Target, a bacterio-opsin activator domain-containing protein from Halococcus sediminicola: METVVTARVPATEFALSTTFEMLPDMEAAVDPIIESGDETATPVVRVRGGDRDALDDAFAADPSVECASPLSSQGAEDACSYRVDWSDDVYRVLNTLTAANGRILNIRGQQARWRFQLLYPRRENLLEAHEHWTEQGVTVDIERIHEADGRPSTDAGFTGT

Starting design, an 87-residue minibinder: MSLKEFLKKIREFKKKHPFSPKDYREFLQSINFYRLLYEEEYGDPNDLKEFEEMLEEFFEENPEIKKAYEEYMKEREKEEKKEKKKR

Structure prediction before any mutation:
């Protein structure tokens, strides 16, 4: 039975801690794109709550960012998209969260905290992942755990009219 | 690992070293993880009762950890209210 987990990780342990300090109202969403072979994935960040110049300065000062390149100018919108080359430590955290066949469905950040939505194929995978997070020293604060819909197992035994 | 195995490891670790603030945080977050596993998403009522009995026994042996857990849970409730009121 697949298991969905909502978890929080401090920005100091994942990404953009300096950026959140410089831009406290910033909201960020990271695309959970699956890595291609030689690339480390999570290339696009959508950001609200900062202008282009402020974001450029903050990314340049942030040690979690190796390089950031704007992707497009959206004119009337207050959101910016960037291709971000993350530091190795950011990718190490992503790999830690996806251990034991975990998948990342959603990554959102605000107020110096990141919220992840994670998917594990089975309960055993989540138990194994939790042990791994702890061993790696990543602060993973669980908000919610739920299974995919359970159906009554005895429905097939009912006699019809 | 099971909650029983986890608590055994914590008892052994605590005998050797005092907990740092980081150790407390990691331990408390793990207890919350097990609570959510047993209470909300995986709980058979019997499994949840067993979880509560094991945890209460552990807290009786370690009252300072019980106090820290209660403070941790209060902080989580405050943060949840703050996030709901941000708008």
């Amino acid at each position: 039975m697949e298991t969905v987990v909502t978890a929080r990780v401090p920005a100091t342990e994942f990404a953009l801690s300096t950026t959140f300090e410089m831009l406290p109202d910033m909201e960020a969403a990271v695309d959970p794109i699956i890595e291609s072979g030689d690339e480390t994935a999570t290339p696009v960040v959508r950001v609200r709550g900062g202008d282009r110049d402020a974001l450029d300065d903050a990314f340049a000062a942030d040690p979690s960012v190796e390089c950031a390149s704007p992707l497009s100018s959206q004119g009337a919108e207050d959101a910016c998209s960037y291709r971000v080359d993350w530091s190795d430590d950011v990718y190490r955290v992503l790999n830690t969260l996806t251990a034991a066949n975990g998948r990342i469905l959603n990554i959102r950040g605000q107020q110096a905290r990141w919220r992840f939505q994670l998917l594990y194929p089975r309960r055993e995978n989540l138990l194994e992942a939790h042990e791994h997070w702890t061993e790696q020293g990543v602060t993973v604060d669980i908000e919610r755990i739920h299974e995919a819909d359970g159906r009554p197992s005895t429905d097939a035994g009912f006699t019809g009219t | 690992m099971s909650l029983k195995e986890f608590l055994k490891k914590i008892r052994e670790f605590k005998k050797k070293h005092p907990f740092s603030p980081k150790d407390y945080r990691e331990f408390l977050q793990s207890i919350n993880f097990y609570r959510l596993l047993y209470e909300e998403e995986y709980g058979d009522p019997n499994d949840l009762k067993e979880f509560e009995e094991m945890l209460e026994e552990f807290f009786e042996e370690n009252p300072e950890i019980k106090k820290a857990y209660e403070e941790y849970m209060k902080e989580r409730e405050k943060e949840e209210k703050k996030e709901k009121k941000k708008r």

The site spans a target helix, carrying R123, L126, L127, H130 and E131, and the strand from D141 to E147, with R8 and R115 on further strands. The binder starts with its second helix against the hydrophobic residues here and its fourth helix facing a group of charged ones. All the structures and outcomes below are computed, with no assay behind them. Every edit is to the binder, and each variant is compared with the running best, initially the starting design.

The first variant, R76->K in the fourth helix, is predicted to be neutral. Arginine forms a salt bridge with target D141 and a hydrogen bond to the I142 backbone, while lying near the like charge of R8. Lysine keeps the salt bridge and the R8 neighbor but loses the hydrogen bond, so a positive charge may be enough here. The edit is not kept.

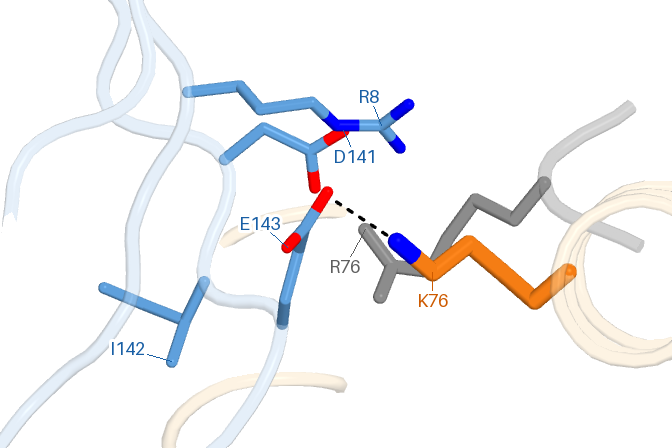
R76->K near target R8, D141, I142 and E143, with the old side chain gray, the new one orange and target residues blue. In every panel, a dashed line is a polar contact in that particular model; the discussion ignores those that don't recur across predictions.

Combining F33->A, Y72->F, R76->K and K86->P lowers predicted affinity sharply, and the complex can no longer be placed reliably. F33, in the second helix, normally rests against target L126, L127, H130, I142 and I145, a surface alanine is too small to cover. That is my main suspect, but Y72->F also removes the hydroxyl that bonds to target D141, and proline could disturb the end of the fourth helix.

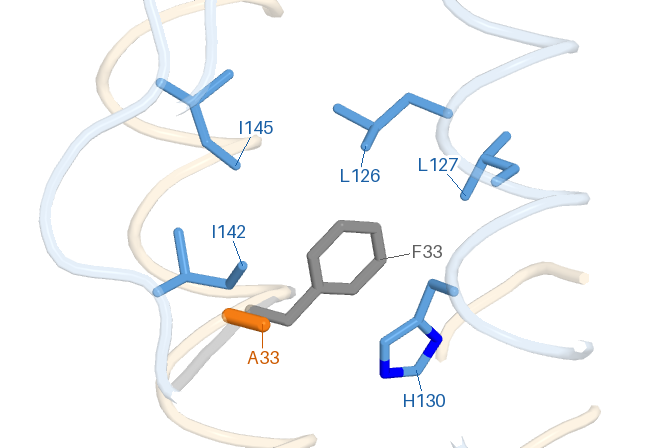
F33->A laid onto the earlier design's pose, with target L126, L127, H130, I142 and I145.

N32->A, in the second helix, is predicted to be deleterious. Asparagine hydrogen-bonds to the backbone of target I142, which a methyl group cannot do. The variant's binding mode is uncertain, so I can't tell whether the cost comes from the lost bond or the smaller side chain.

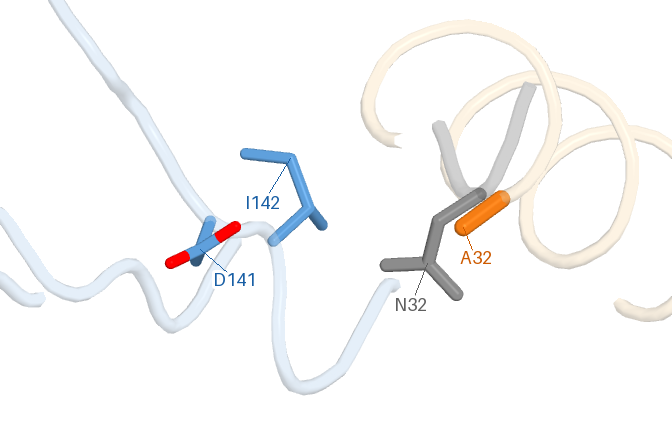
N32->A beside target D141 and I142.

With F13->K, Y34->F, Y38->I and R76->K together, the design ranks about level and the running best stands. Position 13 has no consistent target contact either way, and Y38 gives up only a glancing one with target R123. F34 lies against target H130 just as tyrosine does, suggesting the hydroxyl is dispensable. This time K76 keeps both the salt bridge to target D141 and the I142 backbone bond.

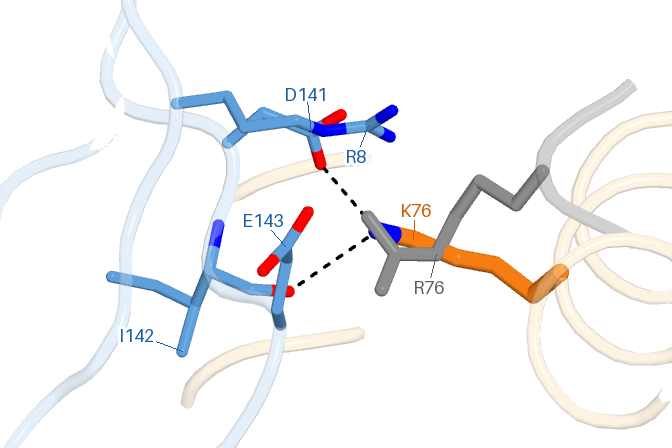
R76->K with target R8, D141, I142 and E143.

Predicted affinity increases with L37->F in the second helix. Leucine reaches only target L127, whereas phenylalanine covers R123, L126 and L127, and its backbone hydrogen-bonds to R123. Binder M1 also gains a backbone hydrogen bond to target E131. The larger ring probably fills out the hydrophobic patch that F33 already occupies. This becomes the running best.

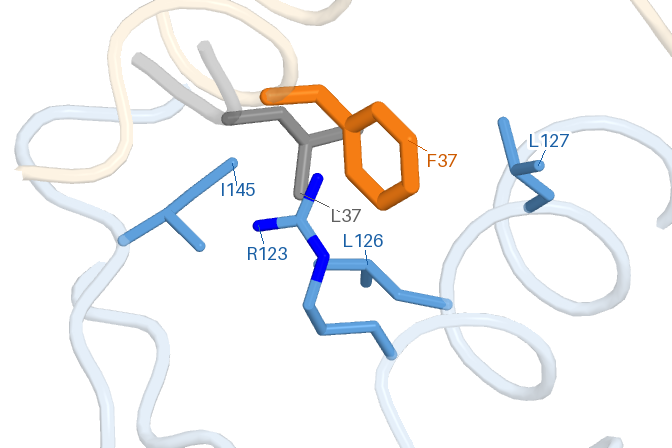
L37->F among target R123, L126, L127 and I145.

The set I10->V, F13->K, E26->I and E40->D is predicted to be beneficial. Positions 10 and 13, in the first helix, have no lasting target contact. In the second helix, E26 lies against target T139, while I26 moves to T134 and G137, where a nonpolar side chain may fit better. In the following loop, E40 merely rests on target R123, but D40 forms a salt bridge with it, despite the nearby negative E147.

Elsewhere, binder F6 picks up target H130, K22 bonds to the target G137 backbone, and M1 trades its E131 hydrogen bond for a backbone pairing with target L127. No single edit can take the credit, and all four are carried forward.

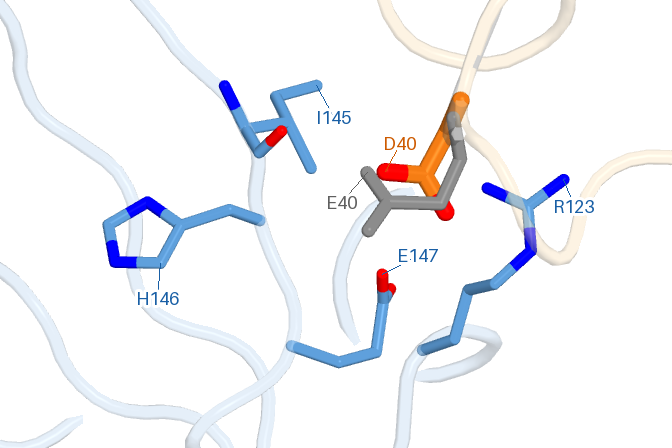
E40->D with target R123, I145, H146 and E147.

K84->N leaves predicted affinity essentially unchanged. Neither residue makes steady contact with the target from this spot late in the fourth helix, so the charge seems unimportant. The running best keeps lysine.

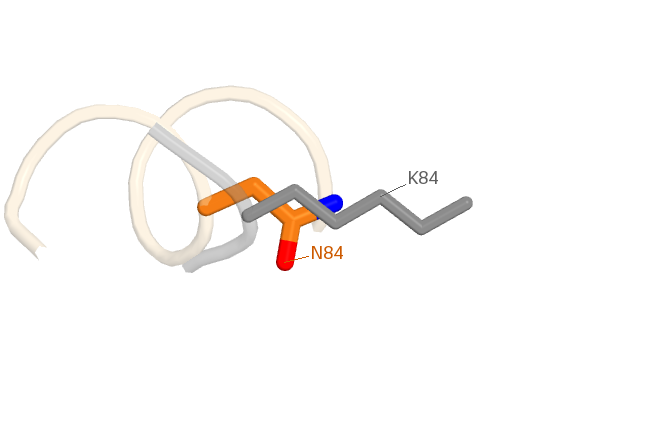
K84->N, with no target residue close enough to draw.

E79->W, also in the fourth helix, comes out neutral in the prediction. Glutamate's salt bridge with target R8 gives way to tryptophan lying against R8 and E143. A broad ring can sit well on an arginine, so one interaction may offset the other. E79 stays.

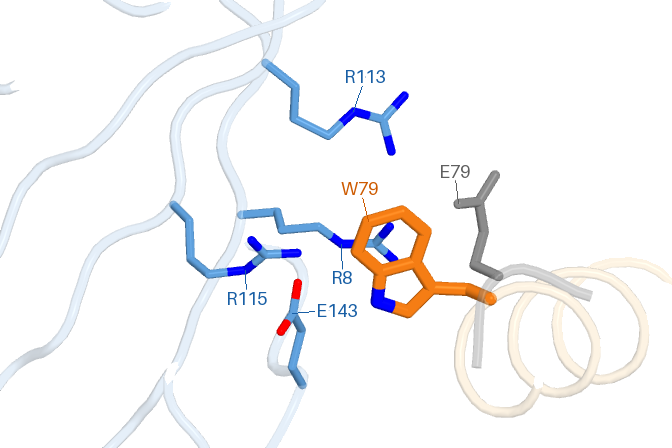
E79->W near target R8, R113, R115 and E143.

The variant carrying M1->L, F33->I, G43->Q and E79->K ranks far lower, and the binder shifts on the target. I33 touches the same target residues as F33, though without an aromatic face. L1 swaps methionine's contacts with target L127 and E131 for a backbone bond to E124. K79 loses the salt bridge and brings a positive charge toward target R8, while binder F6 and K22 lose their holds on H130 and G137.

New interactions, including bonds from binder Q43 and D40 to target E147, evidently don't compensate. The charge reversal and the reshaped core are both plausible causes, but they aren't separated here.

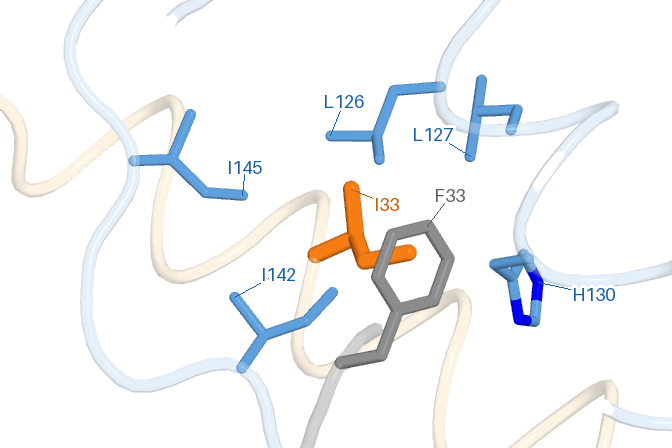
F33->I against target L126, L127, H130, I142 and I145.

L3->F, in the first helix, raises predicted affinity. Neither side chain touches the target consistently, so the contacts don't explain the result. An effect on the binder's own packing is possible, but that is a guess. F3 joins the running best.

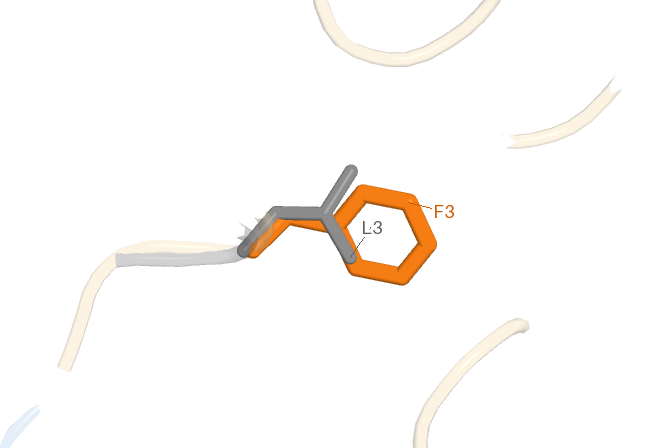
L3->F, with no target residue within drawing range.

Making F33->H, L36->H, F37->D and K86->D at once is predicted to be strongly deleterious, and leaves no dependable model of the complex. The first three replace the second helix's hydrophobic face, which covers target L126, L127, I142 and I145. Burying polar groups there, especially a carboxylate, would cost their hydration. K86 only brushes target Q110 and Q111, so it seems a less likely cause, though the individual effects are unknown.

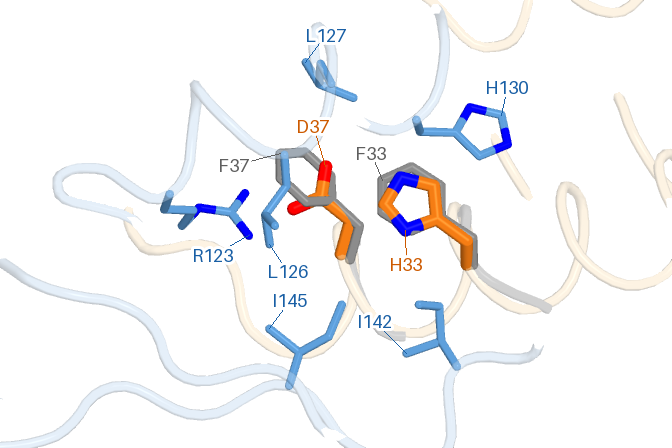
F33->H and F37->D laid onto the earlier design's pose, with target R123, L126, L127, H130, I142 and I145.

N32->Y ranks alongside the running best and is not adopted. Tyrosine loses the hydrogen bond to the target I142 backbone and only grazes that residue, while binder Y42 gains a bond to target D149. So asparagine's bond isn't essential in this design. The contrast with alanine could reflect side-chain size, the new bond, or the edits accumulated since then.

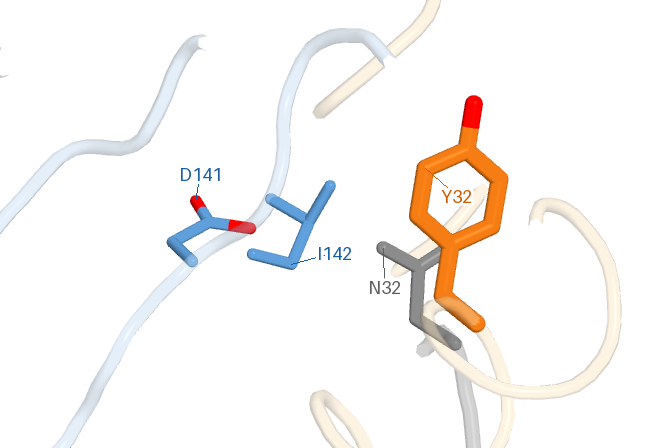
N32->Y beside target D141 and I142.

Predicted affinity decreases steeply for Y34->Q. Tyrosine sits against target H130 from the second helix, and glutamine hardly reaches it. Binder F6 and S30 stop packing against H130 too, and M1 loses its backbone bond to target L127. I infer that the ring supports a whole cluster of contacts, which fits the earlier tolerance of phenylalanine.

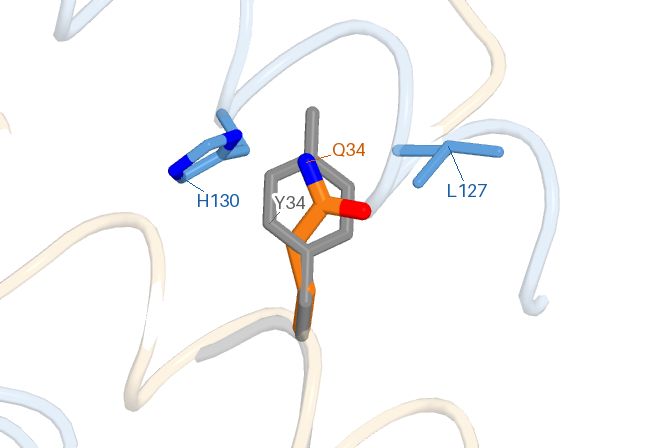
Y34->Q with target L127 and H130.

K82->E is predicted to make no real difference. Neither residue holds a target contact from this position in the fourth helix, which probably explains why reversing the charge is tolerated. K82 is retained.

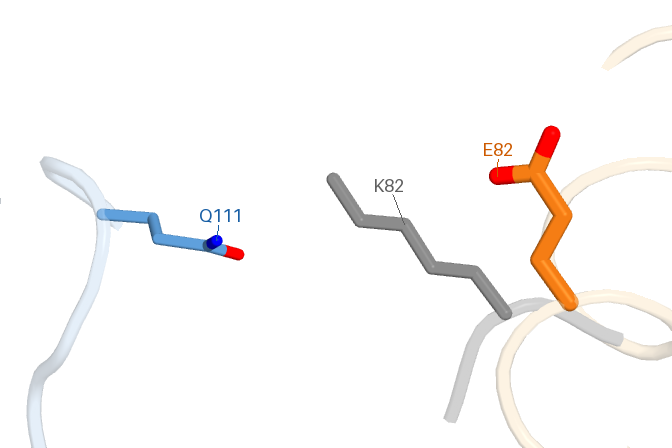
K82->E with target Q111.

For R25->L in the second helix, predicted affinity holds steady. Both residues lie against target T139, and leucine removes a like-charge pairing with target R113. Binder K22 gains a salt bridge to target E13, but M1's bond to L127 and S30's packing on H130 disappear. These changes may cancel, and R25 stays.

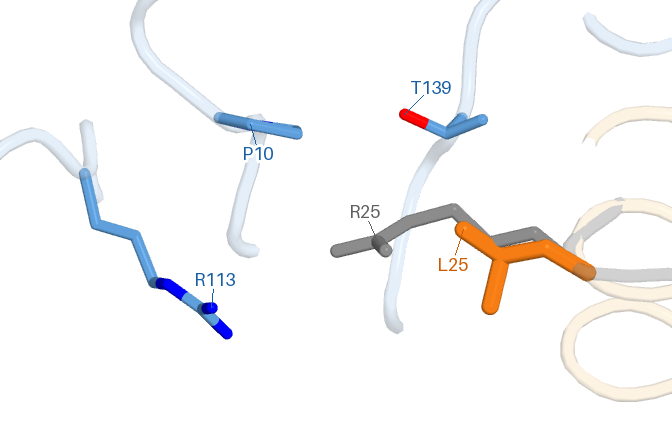
R25->L near target P10, R113 and T139.

Y42->Q, in the loop after the second helix, ranks much the same as the running best. Tyrosine touches the target's M1 and E147, while glutamine keeps only E147, and binder E41 ends up near that residue's like charge. This ring apparently contributes little, and the edit is left behind.

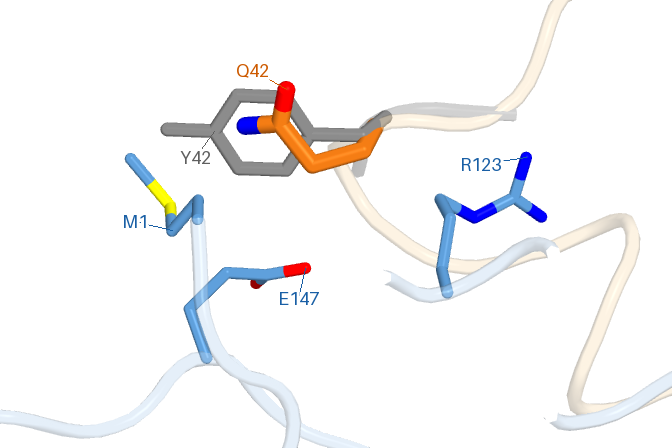
Y42->Q with target M1, R123 and E147.

Y34->M decreases predicted affinity. Methionine makes only marginal contact with target H130, and as with glutamine, binder F6 and S30 lose their packing there and M1 loses its bond to target L127. The drop is smaller than glutamine's, so hydrophobicity may help, but a flexible chain seems a poor substitute for a flat ring.

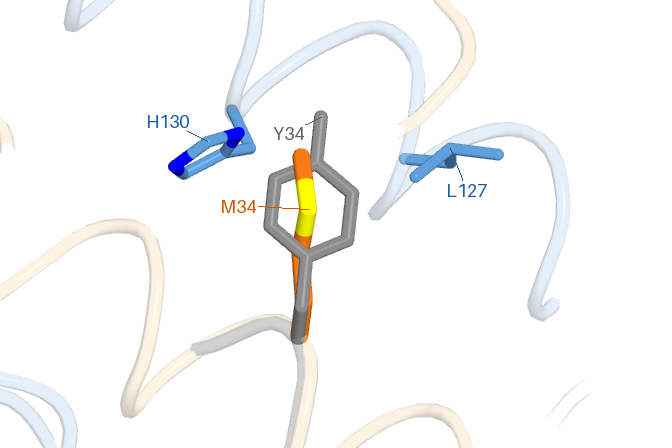
Y34->M with target L127 and H130.

The prediction for L36->F in the second helix is neutral. Phenylalanine keeps leucine's contacts with target I142 and I145 and adds E143 and R144. Meanwhile binder F33 gives up target I145 and picks up W133, so the extra bulk seems to rearrange the packing without improving it. L36 remains.

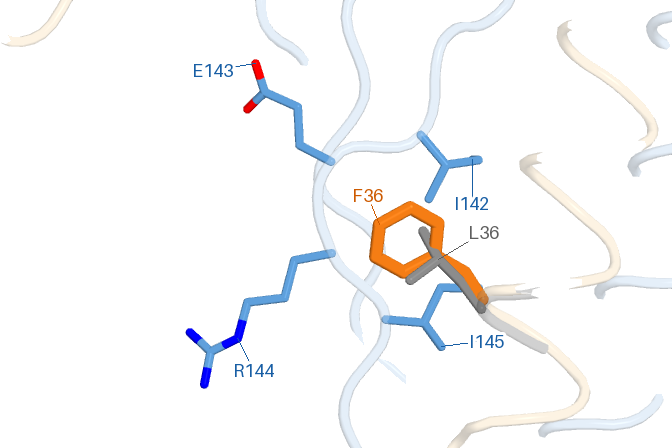
L36->F along target I142, E143, R144 and I145.

The overall best carries L3->F, I10->V, F13->K, E26->I, L37->F and E40->D. It ranks far higher than the starting design, and its interface is predicted with confidence.

Final design: MSFKEFLKKVREKKKKHPFSPKDYRIFLQSINFYRLFYEDEYGDPNDLKEFEEMLEEFFEENPEIKKAYEEYMKEREKEEKKEKKKR

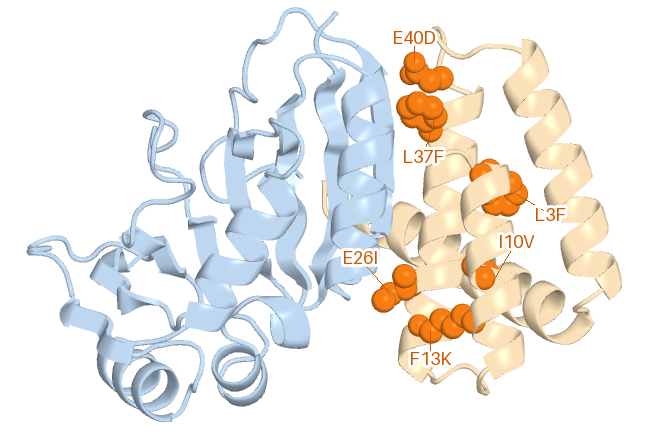
The whole final complex, with the target pale blue, the binder pale orange and side chains that differ from the start as orange spheres.

For this target, the predictions favor a hydrophobic helix face over its L126, L127, I142 and I145. On the binder, that means phenylalanine at 37, leucine or phenylalanine at 36, and probably phenylalanine at 33, although that position is only ever changed alongside others. They also favor an aromatic ring at 34, against target H130, and phenylalanine at 3 for reasons that remain unclear.

Around that core, the favored design puts a positive residue at 76 and the Y72 hydroxyl by target D141, and asparagine at 32 by the I142 backbone, with tyrosine tolerated there. Acidic residues at binder positions 40, 79 and 83 meet the target's arginines, and I26 covers target T134 and G137, though I26 and D40 are supported only as part of a group.

The predictions argue against alanine at 32, flexible replacements for the ring at 34 and, on the evidence of combined edits, small or polar residues in the hydrophobic face and perhaps a positive charge at 79. Binder positions 25, 42, 82 and 84 accept the substitutions tried with little predicted effect.